Client: A tryptophan sits one place from the end of my target, a TIGR02450 family Trp-rich protein from an unclassified Ferrovum.

The target sequence is: MANNINSKKLLLSKWTAVYPTNKEKHHMVIQVIYIDKDHLIPDKIVMEALINHRQWQMDWQELKNTDNWLPGWR

My starting nanobody is: QVQLQESGGGLVQPGGSLRLSCAASGSISSYLAMGWYRQAPGKQREQVATIINGRYIEYADSVKGRFTISRDNAKNTVYLQMNSLKPEDTAVYYCNAEVITRSGDFYDSWGQGTQVTVSS

Computed backbone of the complex, before any changes:
């Protein structure tokens, strides 16, 4: 199963980790990194955990995995 | 629980301005998103403006450049400055707080709403 993601709405999208570690349950995409100069093809995102402001890069398509991510804060 | 009290609504002519305030009280976690939503008769409630973590601001496209959201952290109060008002802005405006508790639980709270009417 996969989350249905509109890539044009990635920035500031809200996410909940299904299996949180370090109490990092609620997250937000704070930056989208594109492959191309015209910003048409997303590659990576910067996620921020809201509890501690920890940020990291990940492939944006990892958000499609419903085993790990739920859309919205839950 | 967080309690929200809106104020500042009213009747205004097109092109006019209003400033809405929302005071939050009660038990507040360190992780707070606050904002404004609106609902016109027969329409779904829509986002107007949100401040997340006191850092990230998002506006609906229809209000960009006309509305400004701000927050006074010392007073736990969020403001919506509404300039260049149009009849299309007529709606009940609701304050919302999204709370992520220190135990990691999520809940949201809504104010009772304040009417904004822009009459032509």
């Amino acid at each position: 199963m996969a989350n249905n993601i509109n890539s044009k709405k990635l920035l500031l999208s809200k996410w909940t980790a299904v299996y949180p570690t370090n109490k990092e349950k609620h997250h937000m995409v704070i930056q989208v990194i594109y492959i191309d100069k015209d910003h048409l093809i997303p590659d990576k995102i910067v996620m921020e955990a809201l509890i501690n402001h920890r940020q990291w890069q990940m492939d944006w398509q990892e958000l499609k995995n419903t085993d790990n991510w739920l859309p919205g804060w839950r | 629980q967080v309690q929200l009290q809106e104020s500042g609504g009213g009747l205004v002519q097109p092109g006019g301005s209003l400033r809405l305030s929302c005071a939050a009280s009660g038990s507040i976690s360190s992780y707070l998103a606050m904002g404004w939503y609106r609902q016109a008769p027969g329409k779904q409630r829509e986002q107007v403006a949100t401040i997340i973590n006191g850092r990230y601001i998002e506006y609906a496209d229809s209000v960009k450049g006309r509305f400004t959201i701000s927050r006074d952290n010392a007073k736990n109060t969020v403001y919506l400055q509404m300039n260049s008002l149009k009849p299309e802005d007529t709606a009940v405006y609701y304050c919302n707080a999204e709370v992520i508790t220190r135990s990691g639980d999520f809940y949201d709270s809504w104010g009772q709403g304040t009417q904004v009417t822009v009459s032509s």

Consultant: That is target Trp73, numbering sequentially along each chain. Nanobody Ala33, Ile52, Glu98 and Phe106 gather around it, while the CDR2 loop also reaches the target's strands. All structures here are predicted, and each effect comes from comparing computed interfaces, not from measurement.

Client: In the nanobody, Ser30 in CDR1 has no lasting contact; in CDR3, Ile100 grazes target His26 and Phe106 rests against target Trp73 and Arg74. Would p.Ser30Phe/p.Ile100Val/p.Phe106Tyr be a step backward?

Consultant: No, a predicted step forward, and it becomes the best design so far. Phe30 meets target Leu50 and Ile51, while Val100 and Tyr106 keep their predecessors' contacts. Covering that hydrophobic loop plausibly helps, though no substitution is isolated.

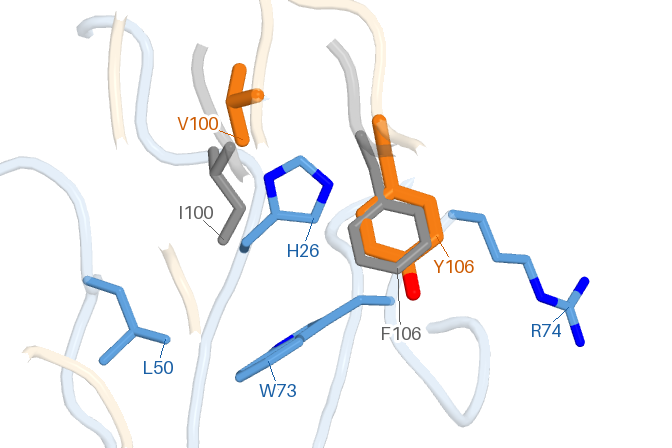
Substitutions p.Phe106Tyr/p.Ile100Val near target His26, Trp73 and Arg74, with old side chains gray, new ones orange and target residues blue. Here and below, any dashes link polar atoms that lie close in one sampled model; the description keeps to bonds found in a majority of the models.

Client: Arg55 brushes target Glu48 and His53. Tyr56 covers target Met28 and Ile30 and hydrogen-bonds to Glu48. Glu98 forms a salt bridge with target Lys14 and, like Tyr106, touches Trp73. Would p.Arg55Lys/p.Tyr56Glu/p.Glu98Lys/p.Tyr106His lose grip?

Consultant: Yes, its predicted grip loosens greatly, and no reliable pose emerges. Repulsion is a likely contributor: Glu56 would face target Glu48, and Lys98 target Lys14.

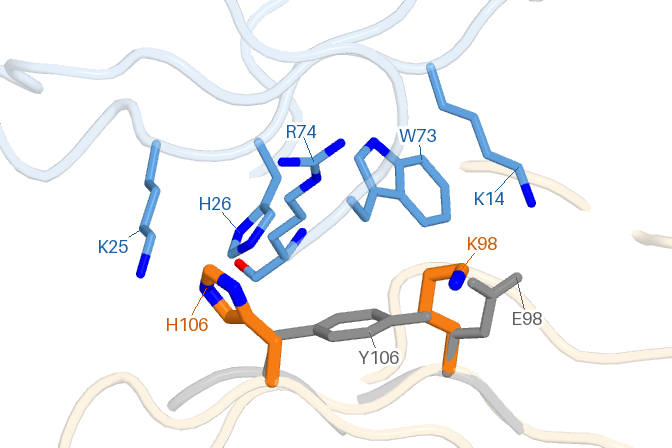
Substitutions p.Tyr106His/p.Glu98Lys, overlaid on the earlier pose, near target Lys14, Trp73 and Arg74.

Client: Ser29 has no regular partner, while Asn53 touches target Leu50 and hydrogen-bonds to Glu48 and His53. Does p.Ser29Tyr/p.Asn53Ser leave binding unchanged?

Consultant: No, predicted binding goes up, so both are carried forward. Tyr29 reaches target Ile51; Ser53 stays against Leu50 without the asparagine's hydrogen bonds. Further coverage of the hydrophobic loop may outweigh that loss.

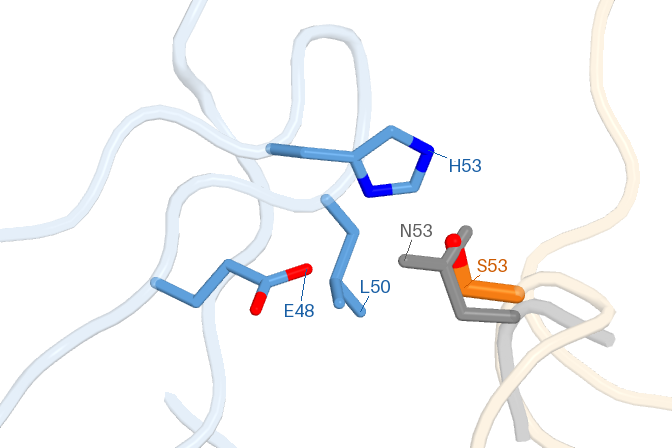
Substitution p.Asn53Ser beside target Glu48, Leu50 and His53.

Client: Ala33, Ile52 and Glu98 all touch target Trp73. Ile52 also meets target Met28, Glu98 pairs with Lys14, and Ser53 adjoins Leu50. Does p.Ala33Trp/p.Ile52Leu/p.Ser53Met/p.Glu98Tyr sacrifice binding strength?

Consultant: Yes, much predicted strength is sacrificed, and the binder's placement becomes uncertain. Bulky replacements for small residues may crowd the interface, and tyrosine cannot form the salt bridge.

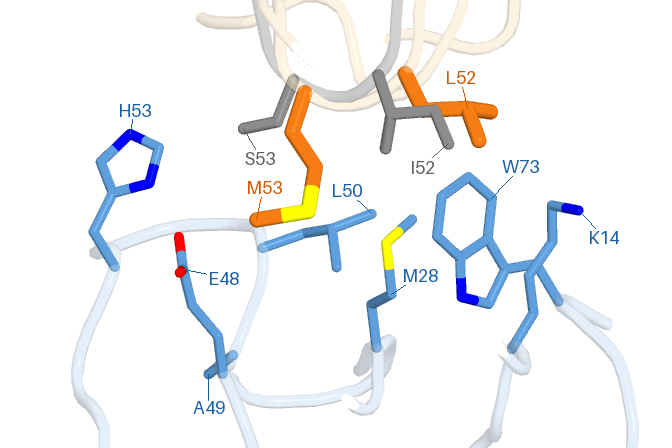
Substitutions p.Ser53Met/p.Ile52Leu near target Met28, Leu50 and Trp73.

Client: Tyr29 touches target Ile51, and Arg55 now engages target Glu48 and His53. Tyr56 hydrogen-bonds to Glu48, and Tyr106 lies against Trp73 and Arg74. What would you expect from p.Tyr29Ser/p.Arg55Lys/p.Tyr56Phe/p.Tyr106Trp?

Consultant: Probably much weaker binding. Trp106 retains its partners and Lys55 keeps a salt bridge to target Glu48, but the His53 contacts vanish. Ser29 lets go of target Ile51, Ser53 leaves Leu50, and Phe56 has no hydroxyl for Glu48. These losses may add up.

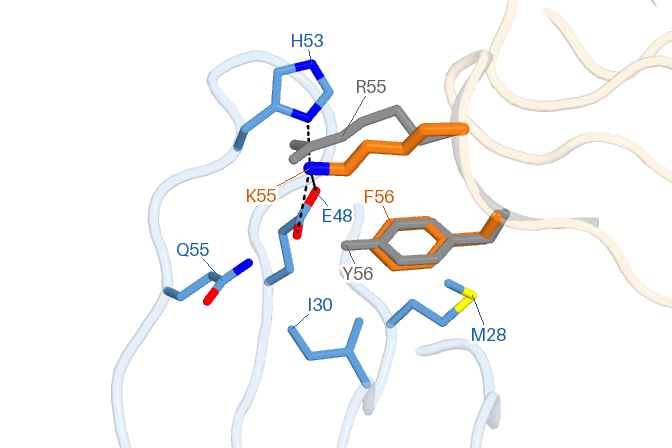
Substitutions p.Tyr56Phe/p.Arg55Lys near target Met28, Ile30, Glu48 and His53.

Client: Tyr29 leans on target Ile51, and Glu58 on target Leu12. Would p.Tyr29Ile/p.Glu58Leu be a step backward?

Consultant: No, more like standing still in the predictions, so neither is kept. Leu58 stays against target Leu12, Ile29 finds no stable partner, and Ile52 slips off target Trp73. A better hydrophobic match at 58 might offset the losses, or all may matter little.

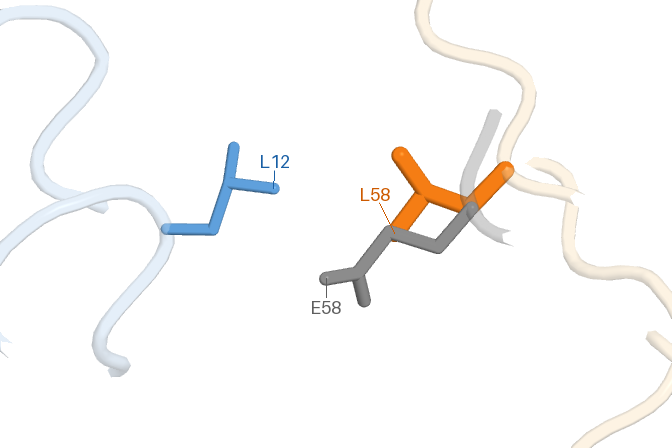
Substitution p.Glu58Leu beside target Leu12.

Client: Glu58 touches target Leu12, while Tyr31, Ser103 and Tyr107 have no persistent contacts. Would p.Tyr31Ile/p.Glu58Val/p.Ser103Gly/p.Tyr107Val lose grip?

Consultant: No, its modelled grip tightens, making it the best design so far. Val58 only skims target Leu12, and the other new residues stay out of steady contact. Tyr56 gains a hydrogen bond to target Gln55, while Ile52 leaves Trp73. The contacts don't clearly explain the gain; altered loop shape is one possibility.

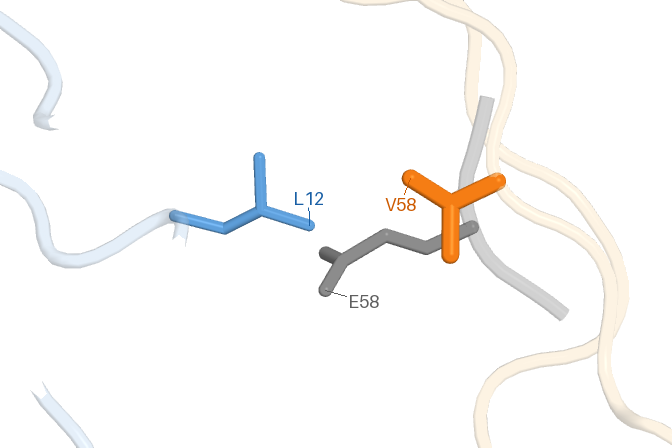
Substitution p.Glu58Val beside target Leu12.

Client: Phe30 covers target Leu50 and Ile51, Leu32 sits among target His26, Leu50 and Trp73, and Tyr106 meets Trp73 and Arg74. Does p.Phe30Ile/p.Leu32Val/p.Tyr106Asp leave binding unchanged?

Consultant: No, predicted binding falls steeply, without a dependable pose. Shorter side chains may leave gaps, and aspartate offers little surface to the target's tryptophan, even with an arginine nearby.

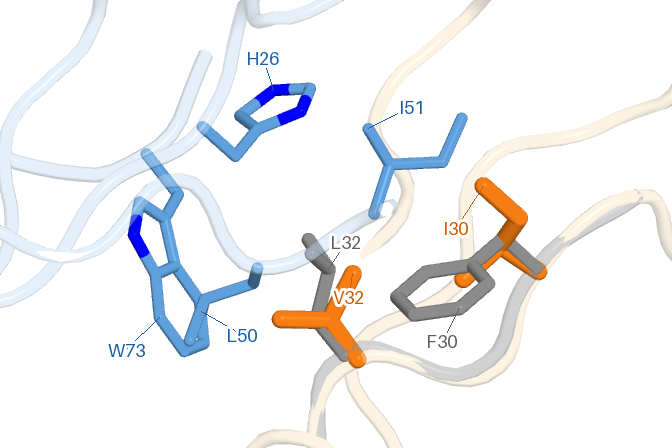
Substitutions p.Leu32Val/p.Phe30Ile, overlaid on the earlier pose, near target His26, Leu50, Ile51 and Trp73.

Client: In the current design, Ser53 touches target Leu50 and hydrogen-bonds to its backbone and to His53. Val100 grazes target His26. Does p.Ser53Phe/p.Val100Tyr sacrifice strength?

Consultant: Yes, heavily, by prediction, and the complex is no longer convincingly placed. Phenylalanine cannot make serine's side-chain hydrogen bonds and may not fit there, though Tyr100 could share the blame.

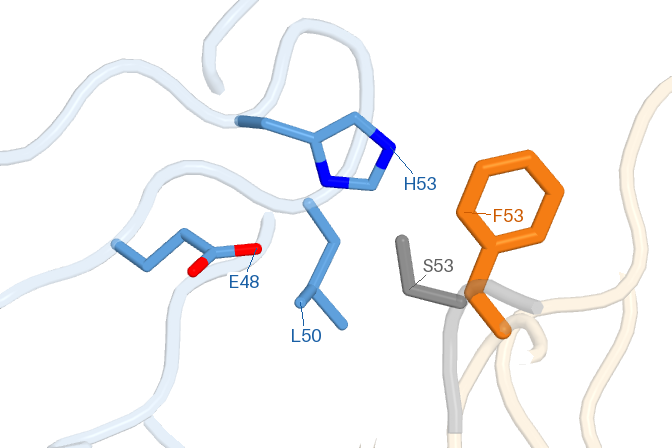
Substitution p.Ser53Phe near target Glu48, Leu50 and His53.

Client: Phe30 and Leu32 share target Leu50, and Glu98 reaches target Lys14 and Trp73. What should p.Phe30Gly/p.Leu32Asn/p.Glu98Asp do to binding?

Consultant: Probably weaken it greatly; no trustworthy arrangement is predicted. Glycine and asparagine strip hydrophobic surface from CDR1. Aspartate keeps the charge but may be too short to reach target Lys14.

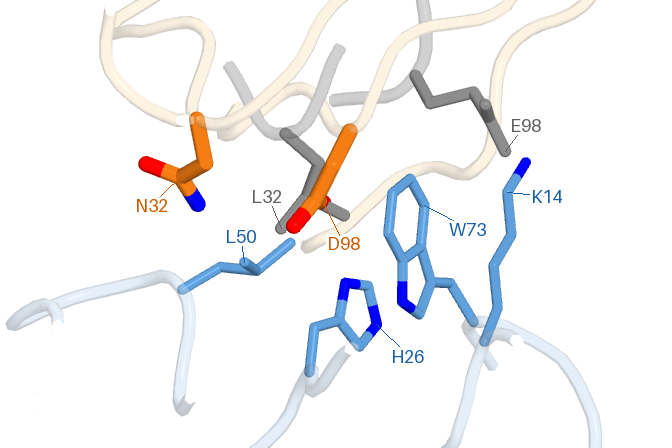
Substitutions p.Glu98Asp/p.Leu32Asn near target Lys14, His26, Leu50 and Trp73.

Client: Tyr56 covers target Met28 and Ile30 and hydrogen-bonds to Glu48 and Gln55; Tyr106 rests on target Trp73 and Arg74. Would p.Tyr56Phe/p.Tyr106Met be a step backward?

Consultant: Yes, predicted binding worsens sharply. Met106 keeps its partners and adds target His26, and Ile52 regains Trp73. Phe56 retains target Met28 and Ile30 but loses its hydrogen bonds, while Ser53 and Arg55 pack less closely. Both mutants carrying Phe56 fare badly, suggesting the hydroxyl matters, though neither isolates it.

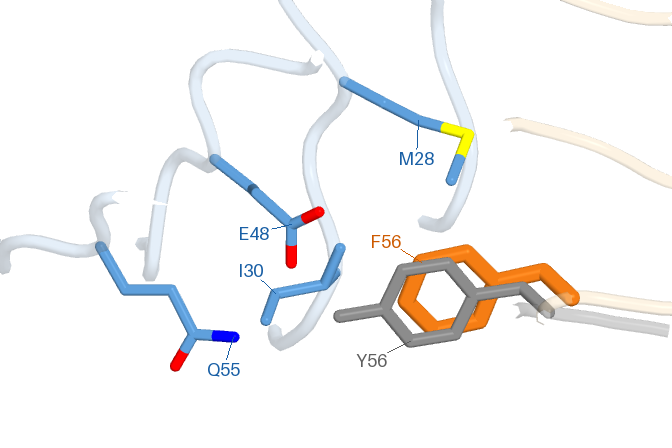
Substitution p.Tyr56Phe near target Met28, Ile30, Glu48 and Gln55.

Client: Ile52 meets target Met28, Ser53 bonds to target Leu50 and His53, and Tyr106 adjoins Trp73 and Arg74. Would p.Ile52Met/p.Ser53Tyr/p.Tyr106Ile lose grip?

Consultant: Yes, its computed grip is far looser, with no credible pose. Methionine, phenylalanine and now tyrosine at 53 all accompany this result, so space there may be tight.

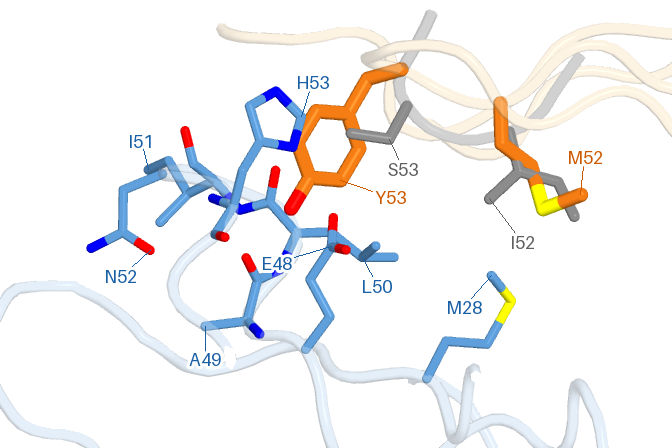
Substitutions p.Ser53Tyr/p.Ile52Met, overlaid on the earlier pose, near target Met28, Leu50 and His53.

Client: Phe30 lies on target Leu50 and Ile51, Arg55 rests against and hydrogen-bonds to target His53, and Tyr106 meets Trp73 and Arg74. Does p.Phe30His/p.Arg55Glu/p.Tyr106Leu leave binding unchanged?

Consultant: No, predicted binding drops a long way, and the pose is unresolved. Glu55 would bring negative charge near target Glu48, histidine is more polar than phenylalanine, and leucine lacks a ring. Any could contribute.

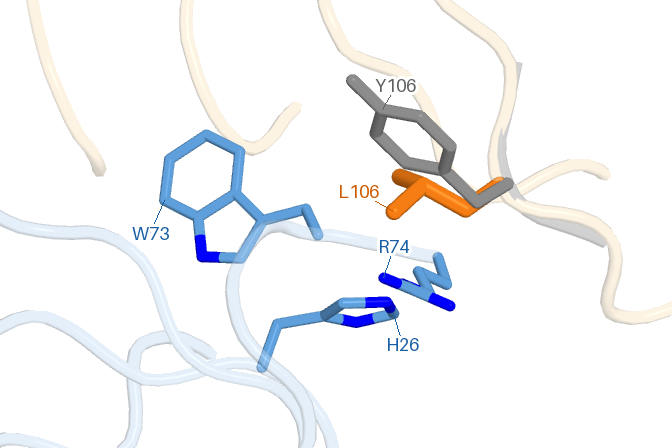
Substitution p.Tyr106Leu, overlaid on the earlier pose, near target His26, Trp73 and Arg74.

Client: Phe30 spans target Leu50 and Ile51, Leu32 touches target His26, Leu50 and Trp73, and Glu98 pairs with Lys14. Does p.Phe30Leu/p.Leu32Ile/p.Glu98Trp sacrifice strength?

Consultant: Yes, a large amount in the predictions. Leu30 loses target Leu50, Ile32 loses His26, and Trp98 touches His26 and Trp73 without the salt bridge. Neighbors shift too: Ile52 gains contacts, while Tyr106 leaves target Trp73 and bonds to Lys23's backbone. The new contacts apparently cannot replace the charge pair and original fit.

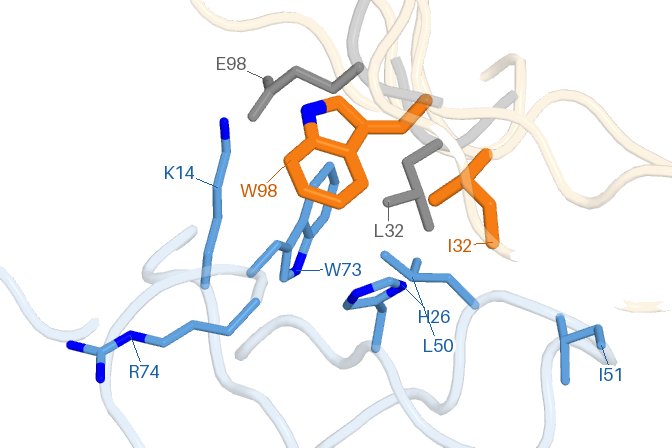
Substitutions p.Leu32Ile/p.Glu98Trp near target Lys14, His26, Leu50 and Trp73.

Client: Ala33 touches target Trp73, Arg55 holds target His53, and Tyr56 spans Met28, Ile30, Glu48 and Gln55. What would you expect of p.Ala33Gly/p.Arg55Tyr/p.Tyr56Gly?

Consultant: Probably far weaker binding, with no well-defined pose. Glycine at 56 removes both ring and hydroxyl, likely leaving the target's strands uncovered.

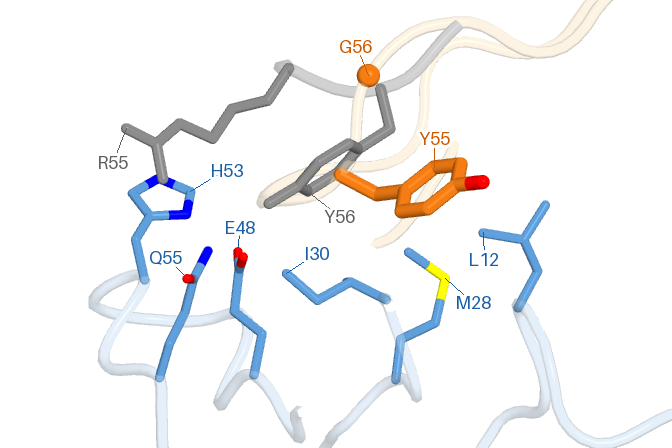
Substitutions p.Arg55Tyr/p.Tyr56Gly, overlaid on the earlier pose, near target Met28, Ile30, Glu48 and His53.

Client: Ala33 and Tyr106 border target Trp73, Arg55 engages target His53, and Val100 skims His26. Would p.Ala33Gly/p.Arg55Tyr/p.Val100Phe/p.Tyr106Lys be a step backward?

Consultant: Yes, a big one as modelled, although with Tyr56 present this mutant has a pose. Tyr55 hydrogen-bonds to target Glu48 and His53, Phe100 reaches Lys25, His26 and Ile51, and Lys106 bonds to Trp73's backbone. Such gains leave the drop poorly explained. Possible costs are Gly33's fading contact with target Trp73, Tyr56's lost bond to Gln55, and Lys106's charge beside Arg74.

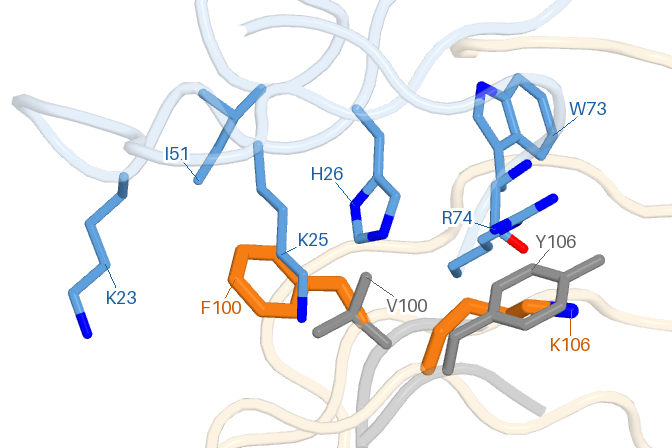
Substitutions p.Tyr106Lys/p.Val100Phe near target Lys25, His26, Trp73 and Arg74.

Client: Phe30 covers target Leu50 and Ile51, and Tyr56 sits over target Met28 and Ile30, bonding to Glu48 and Gln55. Would p.Phe30Tyr/p.Tyr56Arg lose grip?

Consultant: Yes, its predicted grip loosens drastically, and its position is in doubt. Arginine could pair with target Glu48 but probably suits Met28 and Ile30 less than a ring does. The added hydroxyl at 30 may also cost something.

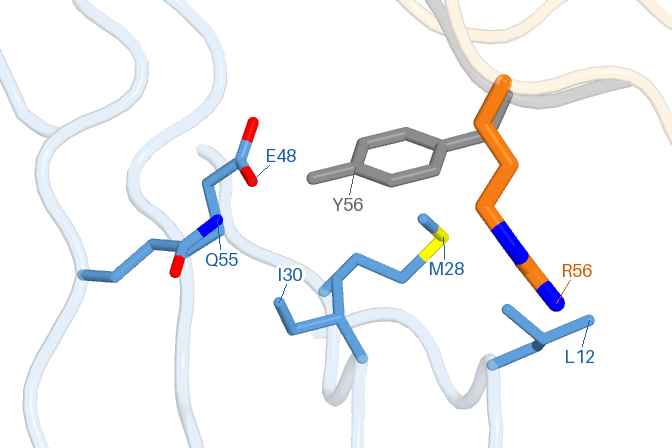
Substitution p.Tyr56Arg, overlaid on the earlier pose, near target Met28, Ile30, Glu48 and Gln55.

Client: Ser53 and Arg55 hydrogen-bond to target His53, Ser53 also to Leu50's backbone, and Val58 brushes target Leu12. Does p.Ser53Thr/p.Arg55Ser/p.Val58Ile leave binding unchanged?

Consultant: No, predicted binding goes down. Ile58 sits more firmly on target Leu12, but Thr53 touches Leu50 without hydrogen bonds, Ser55 has no steady partner, and Tyr56 loses Gln55. The thinner polar network probably outweighs the added packing.

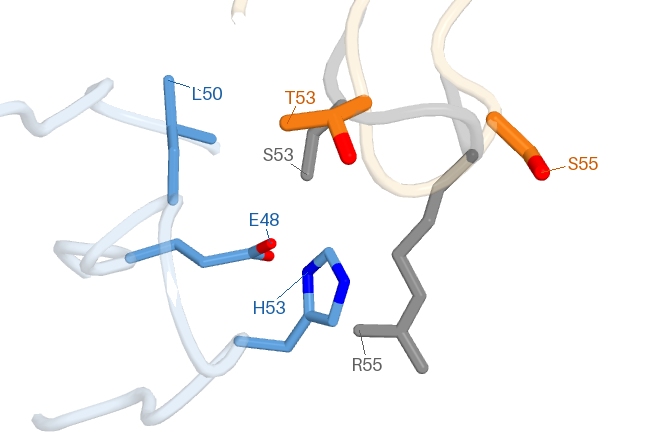
Substitutions p.Ser53Thr/p.Arg55Ser near target Glu48, Leu50 and His53.

Client: Which design comes out best overall?

Consultant: The one carrying p.Ser29Tyr/p.Ser30Phe/p.Tyr31Ile/p.Asn53Ser/p.Glu58Val/p.Ile100Val/p.Ser103Gly/p.Phe106Tyr/p.Tyr107Val. It is predicted to bind far better than the start, with a confidently modelled interface.

Its sequence is: QVQLQESGGGLVQPGGSLRLSCAASGSIYFILAMGWYRQAPGKQREQVATIISGRYIVYADSVKGRFTISRDNAKNTVYLQMNSLKPEDTAVYYCNAEVVTRGGDYVDSWGQGTQVTVSS

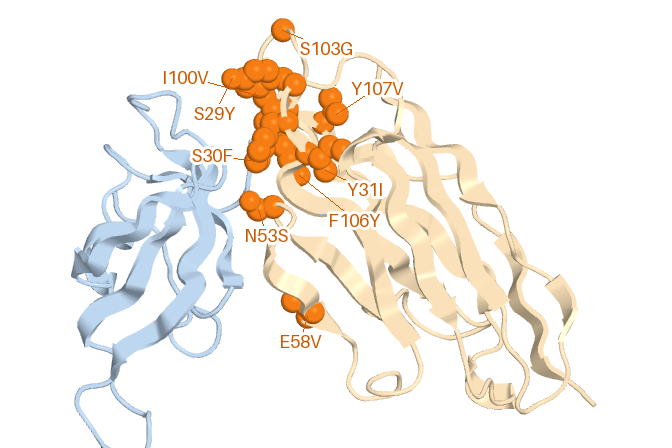
The final complex, with target pale blue, binder pale orange and side chains that differ from the start as orange spheres.

Client: What does this target want from a binder?

Consultant: The predictions favor hydrophobic cover for target Leu50 and Ile51, supplied by binder Tyr29, Phe30 and Leu32, with Tyr29 also hydrogen-bonding to target Lys23. Around target Trp73 they favor Leu32, a small Ala33, an aromatic Tyr106, and Glu98, whose charge matches target Lys14.

In CDR2, they favor Ile52 against target Met28, a small polar Ser53, and Arg55 reaching target His53. Binder Tyr56 offers a ring for target Met28 and Ile30 and a hydroxyl for Glu48 and Gln55. Position 58 seems more forgiving.

Since substitutions came in groups, individual preferences remain inferences. Still, the predictions argue against bulk at binder positions 33 and 53, shrinking 30 or 32, replacing Tyr56 or Glu98, and placing like charges opposite target Glu48 or Lys14.